# Shaping a nanobody interface with a bacterial MbtH domain protein

A loop tryptophan, just beyond the end of a helix, is the most distinctive residue of the site considered here on a bacterial MbtH domain protein. The binder is a 119-residue nanobody. Every structure and every effect on binding described below is computed, and none is measured.

Target sequence: MNNPFDNESGEFVVLINDEGQHSLWPTFRETPKGWRIAFGEGGRSRAECLGYIEQAWTDIRPLSLRA

Starting nanobody: QVQLVESGGGLVQAGGSLRLSCAASGSTSSIVFMGWYRQAPGKQRELVATISRGGRTNYADSVKGRFTISRDNAKNTVYLQMNSLKPEDTAVYYCRHIDVSGPPYNDYWGQGTQVTVSS

Folding the sequences together gives this model.
Amino acid sequence: MNNPFDNESGEFVVLINDEGQHSLWPTFRETPKGWRIAFGEGGRSRAECLGYIEQAWTDIRPLSLRA
Amino acid sequence: QVQLVESGGGLVQAGGSLRLSCAASGSTSSIVFMGWYRQAPGKQRELVATISRGGRTNYADSVKGRFTISRDNAKNTVYLQMNSLKPEDTAVYYCRHIDVSGPPYNDYWGQGTQVTVSS
Repeated sequence: MNNPFDNESGEFVVLINDEGQHSLWPTFRETPKGWRIAFGEGGRSRAECLGYIEQAWTDIRPLSLRA
Repeated sequence: QVQLVESGGGLVQAGGSLRLSCAASGSTSSIVFMGWYRQAPGKQRELVATISRGGRTNYADSVKGRFTISRDNAKNTVYLQMNSLKPEDTAVYYCRHIDVSGPPYNDYWGQGTQVTVSS
């Protein structure tokens, strides 16, 4: 059974929260509370979104826990 | 699901070296960040080193120049080469992989491997 997050032909956005965490998210699902679109509004490929996360999320600690 | 298996910990004299390994299996296609954390008794868990799927590395200041994180893509394995070990490096070392598939994202941890550096 295919996970929608693994769908290579799927349409995605990148979400970000107030802690600076990033996530891949399928466009057909409602954005969860506490998250907002950081990249790909209107939908982008899975590869574009993963590339964005790798480049944009430079410190994977939550912002509230950074020393 | 992702499973992480750690190895390479142990007892070593100060000035010595150890190499930690973290083998990943399962559905790894959305894992973007891999890394090592450590926790000494009575202290908070701290970042040691990270490597991205594209190979970008980051190190804690306390280990720069002594530790090297690397990855073998064919084996789905992440390594931490620890040189010039000091007693303050004594801790349980944890492998971490971040799967960015959706909030909440999947944050996978190994069971931990003990590193003890004697003076």

Numbering is sequential along each chain and follows no antibody scheme. At the start, target W57 touches binder F33 in CDR1, the first binding loop, and I98 and Y105 in CDR3. CDR2 hydrogen-bonds to E54 on the target helix, while CDR3 runs along the target strand containing S23 and L24. Each variant is compared with the parent sequence, meaning the best design at that point.

## The hydrophobic centre and its borders

The binder with I98→T + V100→L, both in CDR3, is expected to bind far less avidly than the parent sequence. In the parent, I98 rests on target W57 and I60, and V100 on target I53. The variant cannot be placed reliably on the target, so its contacts are unknown. Threonine may supply too little nonpolar surface, or leucine may fit poorly.

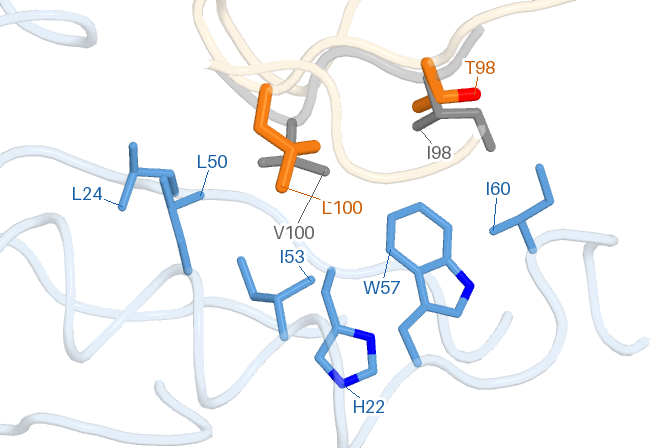
I98→T + V100→L near target I53, W57 and I60, with old side chains gray, new ones orange and target residues blue. These views use one predicted model apiece and draw its polar contacts as dashes; the discussion ignores those that don't recur across predictions.

With G54→S in CDR2, predicted affinity increases. Glycine reaches target E54 only through a backbone hydrogen bond. Serine keeps that bond and also offers the carboxylate a hydroxyl, a plausible source of the gain, while binder framework residue Y37 comes to rest on target L65. The substitution is carried forward.

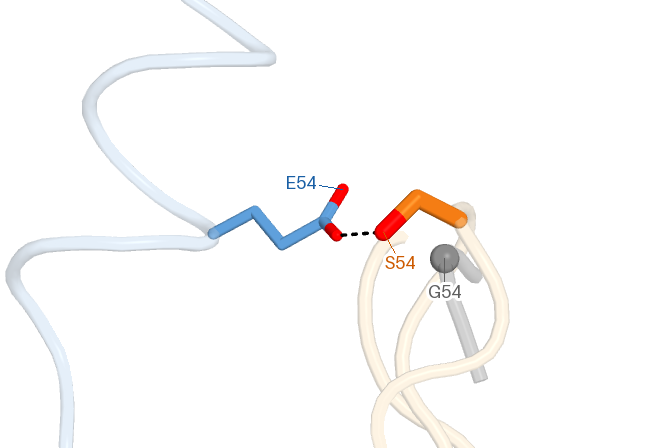
Binder G54→S beside target E54.

Next to the parent sequence, the G102→L variant is predicted to bind worse. The backbone of this CDR3 glycine hydrogen-bonds to target S23, whereas leucine loses the bond and only grazes target F5. Binder Y37 also leaves target P62 and L65, and binder P103 leaves target L15. The loop may need glycine's small size or flexibility here.

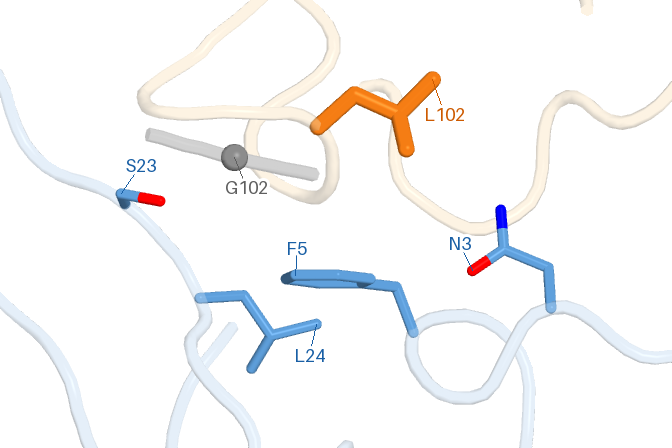
G102→L near target F5, S23 and L24.

Consider F33→L + S101→Y, which is expected to worsen binding greatly. In the parent, the F33 ring spans target I53, E54, W57 and I60, while S101 in CDR3 lies against target F5. No dependable arrangement emerges for the variant, so loss of the central ring cannot be distinguished from crowding by the new tyrosine.

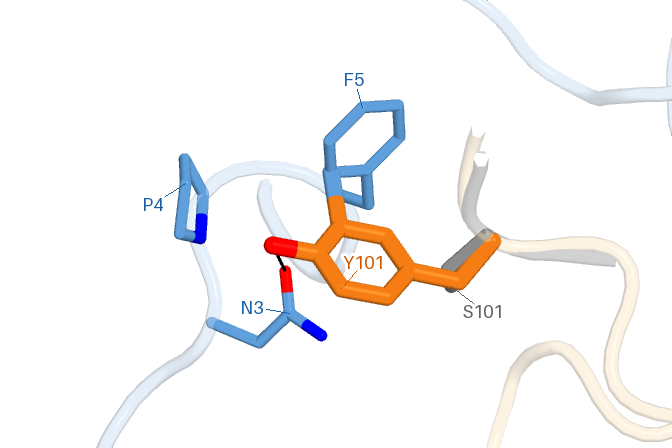
S101→Y near target N3, P4 and F5.

## CDR3 along the target strand and tryptophans

The binder carrying Y105→M roughly matches the parent sequence in predicted binding. Tyrosine hydrogen-bonds to target Q21 and lies against both Q21 and W57. Methionine gives up the bond but keeps the packing and reaches target W35, changes that may offset one another. The parent retains tyrosine.

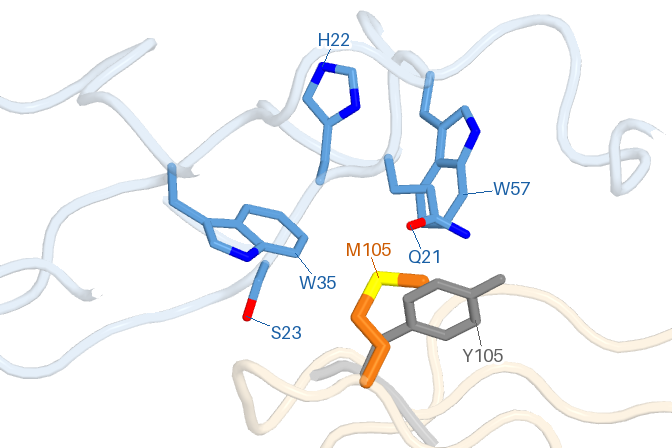
Y105→M among target Q21, W35 and W57.

The binder with S30→T + Y105→P should, by prediction, bind more avidly than the parent sequence. In CDR1, threonine trades serine's hydrogen bond to target R46 for glancing contact with target F5, L24 and R46. Proline meets target Q21, W35 and W57, as methionine did, so these partners alone do not explain the gain. Its ring may stiffen CDR3 usefully, though threonine could also contribute. Both substitutions are kept.

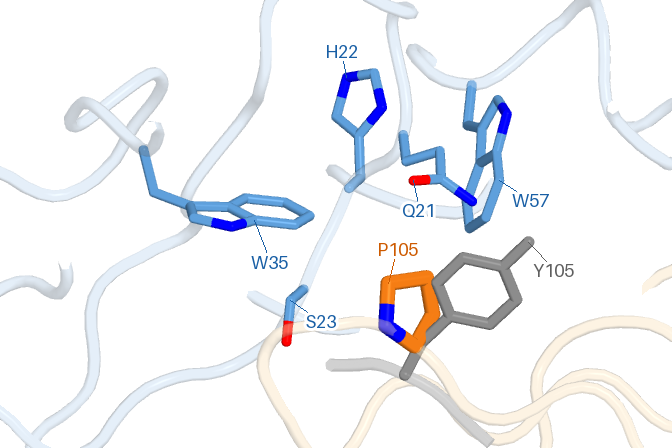
Y105→P among target Q21, W35 and W57.

With S52→T + P103→A, affinity is expected to rise. In CDR2, threonine preserves serine's hydrogen bond and packing with target E54. Alanine keeps target W25 and W35 but relinquishes L15, S23 and P32, and binder P104 now meets W35. Binder T50 loses target I60, and binder V100 its backbone bond to target S23. These contacts do not readily explain the gain, although CDR3 may settle more easily. Both substitutions enter the parent sequence.

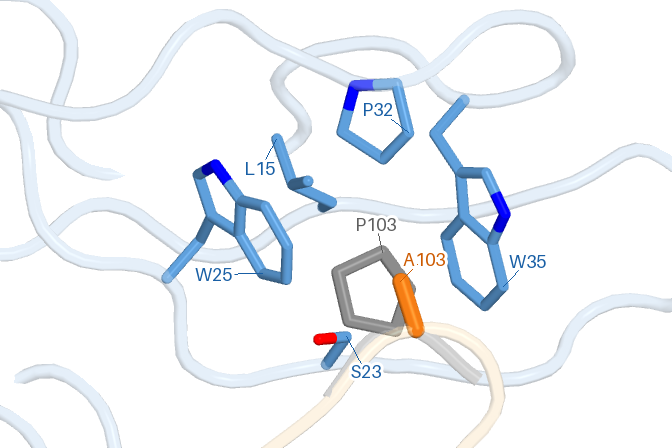
P103→A near target L15, S23, W25, P32 and W35.

## The helix face and the adjoining tryptophan

Relative to the parent sequence, the F33→W + S54→D variant is predicted to bind far worse. Of phenylalanine's partners, tryptophan retains only target I60. Aspartate replaces a hydrogen-bond donor with a negative charge beside target E54, and binder T52 loses its bond to that glutamate. Excess bulk and repulsion are both plausible causes, despite a new salt bridge from binder R53 to target E54.

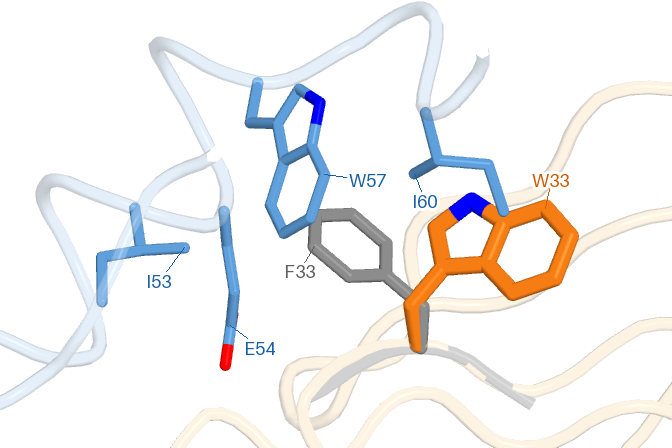
F33→W near target I53, E54, W57 and I60.

Consider T30→S + P105→Y, which restores the starting residues and greatly worsens predicted binding. Serine regains its hydrogen bond to target R46. Tyrosine touches target Q21 and W57 but misses W35, and binder Y37 loses target P62. The result supports the threonine and proline as a pair without separating their contributions.

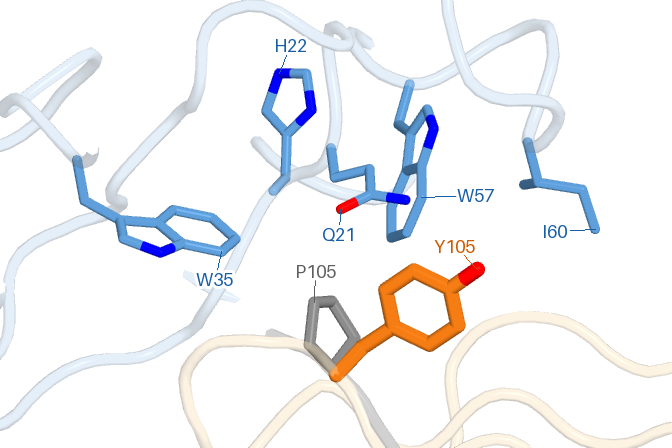
P105→Y among target Q21, W35 and W57.

The binder carrying F33→W + R53→S falls far short of the parent sequence in modelled binding. In CDR2, serine removes a positive charge near target R46 and hydrogen-bonds to target E54, but forfeits packing on target L50. Tryptophan bonds to the backbone of target W57 while losing I53 and E54. Binder Y37 and R96 also lose their hold on the target loop and helix beyond W57. The added polar contacts apparently cannot replace the original fit.

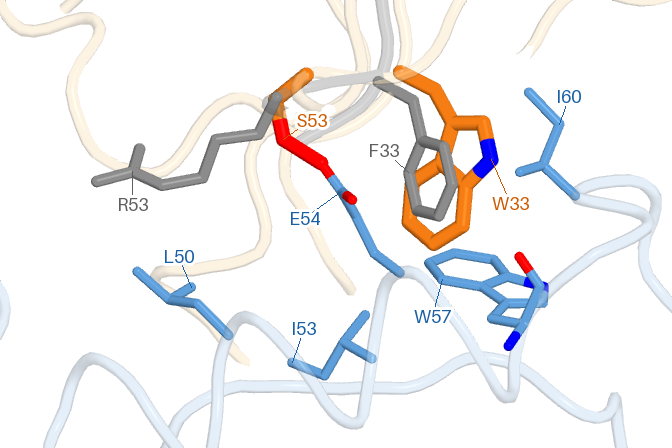
F33→W + R53→S near target L50, I53, E54, W57 and I60.

The binder with S29→Y + P105→F is expected to bind much less avidly than the parent sequence. In CDR1, serine's hydrogen bonds to target D6 and R46 give way to tyrosine packing against R46 and L50. Phenylalanine at 105, like tyrosine there, misses target W35. Binder F33 also loses target E54, and binder Y37 loses target P62 and L65, suggesting that one or both new rings shift the interface.

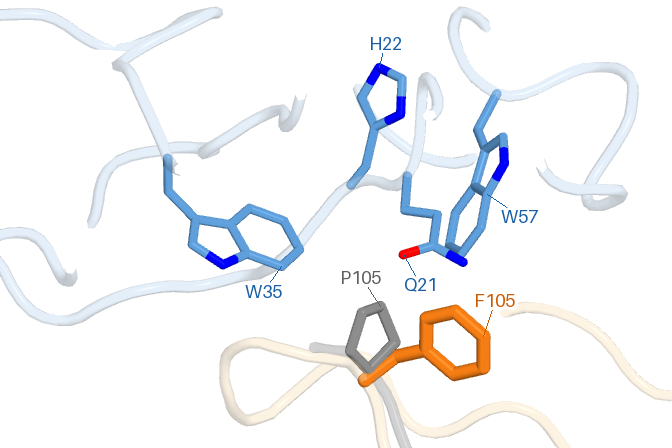
P105→F among target Q21, W35 and W57.

With R53→K + S101→V, predicted affinity stays about the same. Lysine keeps the contact with target L50 without arginine's close approach to target R46, and binder V32 also reaches L50. Valine lies against target F5 as serine does. Both positions seem to allow some variation, but neither substitution is retained.

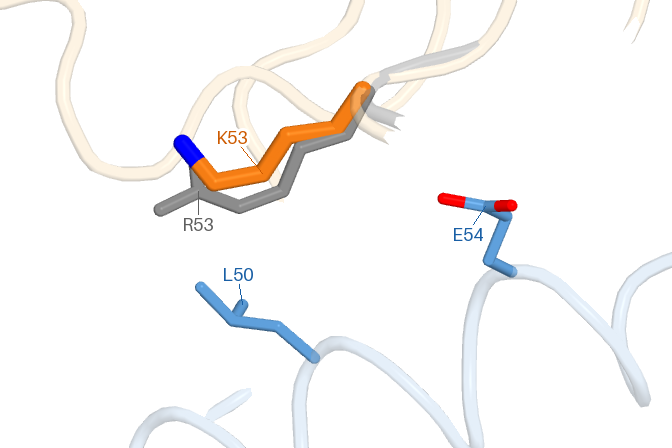
R53→K near target L50 and E54.

## The CDR3 turn and the surrounding contacts

Next to the parent sequence, the G102→M + A103→S variant is predicted to bind worse. Methionine preserves the backbone bond to target S23. Serine keeps alanine's contacts with target W25 and W35 and adds a hydrogen bond to S23, as does the backbone of binder V100. The contacts therefore do not explain the decline. Replacing glycine may strain the turn, or the hydroxyl may be costly to bury.

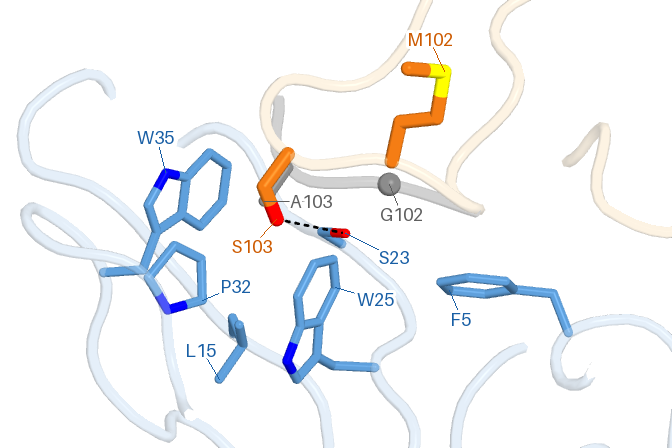
G102→M + A103→S near target F5, S23, W25 and W35.

Consider F33→L + P104→Y, which is expected to weaken binding sharply. Leucine loses all of phenylalanine's packing and merely brushes target R61, while tyrosine scarcely reaches target W35, on which proline rested. Binder V100 and A103 gain contacts, but binder V32, Y37 and I98 lose target E54, L65 and I60, respectively. Either substitution could be loosening the hydrophobic centre.

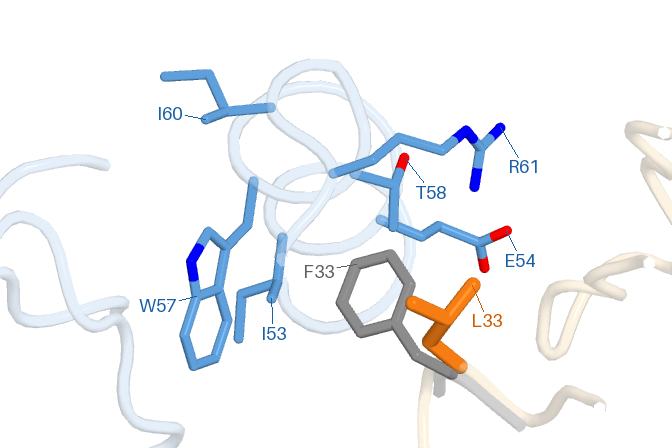
F33→L near target I53, W57, I60 and R61.

The binder carrying R96→Q + S101→R is predicted to underperform the parent sequence. At the base of CDR3, R96 hydrogen-bonds to the backbone of target I60 and lies against P62, whereas the shorter glutamine hardly reaches either. Arginine at 101 keeps target F5 and forms a salt bridge with target D6, but binder S29 loses its bond to target R46. The salt bridge and new bonds to the target backbone at L24 and S64 seem insufficient compensation.

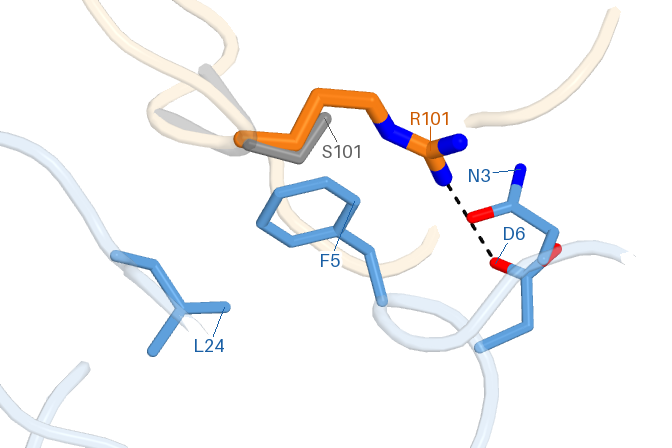
S101→R near target F5 and D6.

The binder with R56→L + P105→L is expected to bind less avidly than the parent sequence. In CDR2, R56 forms a salt bridge with target E54 and hydrogen-bonds to its backbone, neither of which a leucine side chain can do. Leucine at 105 adds target H22 and S23 to proline's partners, but binder P104 leaves target W35. Lost charge pairing or a looser CDR3 may outweigh the broader packing.

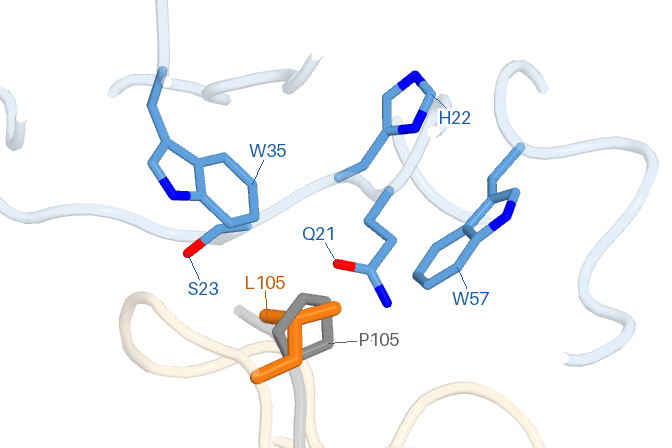
P105→L among target Q21, H22, S23, W35 and W57.

With S54→D + R96→M, predicted affinity decreases. Aspartate keeps the backbone bond to target E54 but sets a like charge where serine offered a hydroxyl, even as binder R53 pairs with that glutamate. Methionine cannot reproduce arginine's bond to the backbone of target I60. Binder F33 also loses target E54, and binder Y37 loses target P62 and L65. Either substitution could account for the decline.

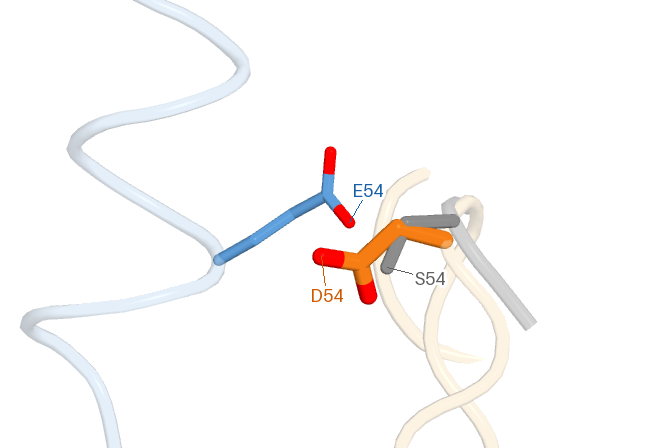
Binder S54→D beside target E54.

Compared with the parent sequence, the V100→A + P104→T variant is predicted to bind far worse. Alanine retains valine's backbone pairing with target L24 and its contact with target I53, although binder F33 loses I53 as binder V32 gains it. Threonine only skims target W35, proline's packing partner. These shifts are modest for so large an effect, and reduced nonpolar bulk or loop rigidity may contribute.

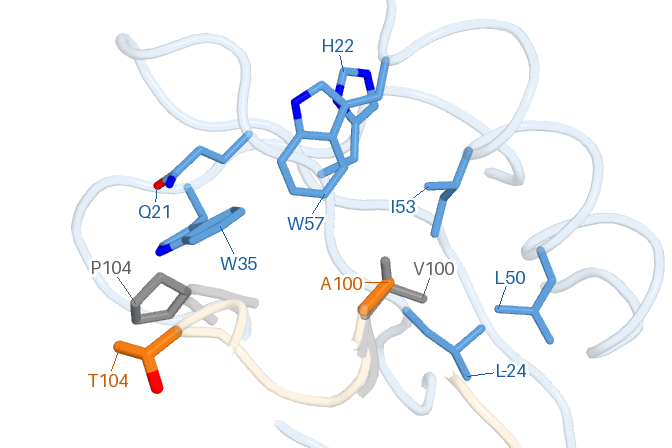
V100→A + P104→T near target L24, W35 and I53.

## The interface as a whole

The best design carries S30→T + S52→T + G54→S + P103→A + Y105→P. Its interface is modelled with confidence, and it is predicted to bind far better than the starting nanobody. Of these substitutions, only G54→S is tested alone.

Final sequence: QVQLVESGGGLVQAGGSLRLSCAASGSTSTIVFMGWYRQAPGKQRELVATITRSGRTNYADSVKGRFTISRDNAKNTVYLQMNSLKPEDTAVYYCRHIDVSGAPPNDYWGQGTQVTVSS

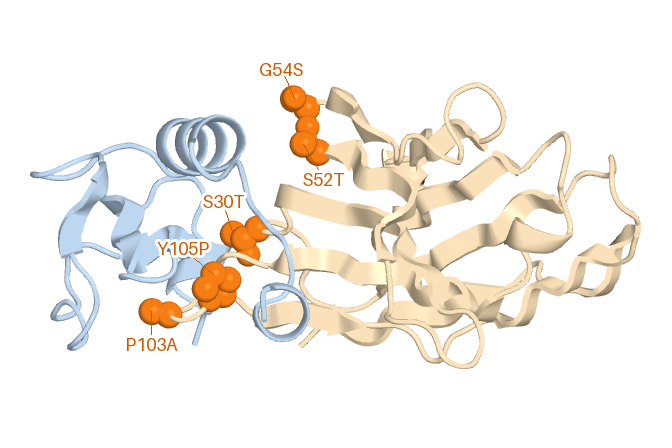
The final complex, with the target pale blue, the binder pale orange and side chains that differ from the start as orange spheres.

The predictions favor a closely fitted hydrophobic centre, with binder F33, I98 and V100 covering target I53, W57 and I60. Every variant that alters one of these binder residues fares far worse, although each also carries another substitution. Around target E54, they favor hydrogen-bond donors and positive charge, supplied by binder T52, S54 and R56, and they disfavor the variants with aspartate at binder position 54.

Along the target strand and W35, the preferred CDR3 is compact, with glycine at 102, alanine at 103 and prolines at 104 and 105. At the margins, binder S29 bonds to target D6 and R46, the long side chain of binder R96 reaches the backbone of target I60, and binder Y37 covers target P62 and L65. Binder positions 53 and 101 accept lysine and valine together.

The predictions argue against bulk at binder position 102, aromatic rings at 105 and resizing the central hydrophobic residues. They also give little reason to add a hydrogen bond or salt bridge when the price is packing already in place.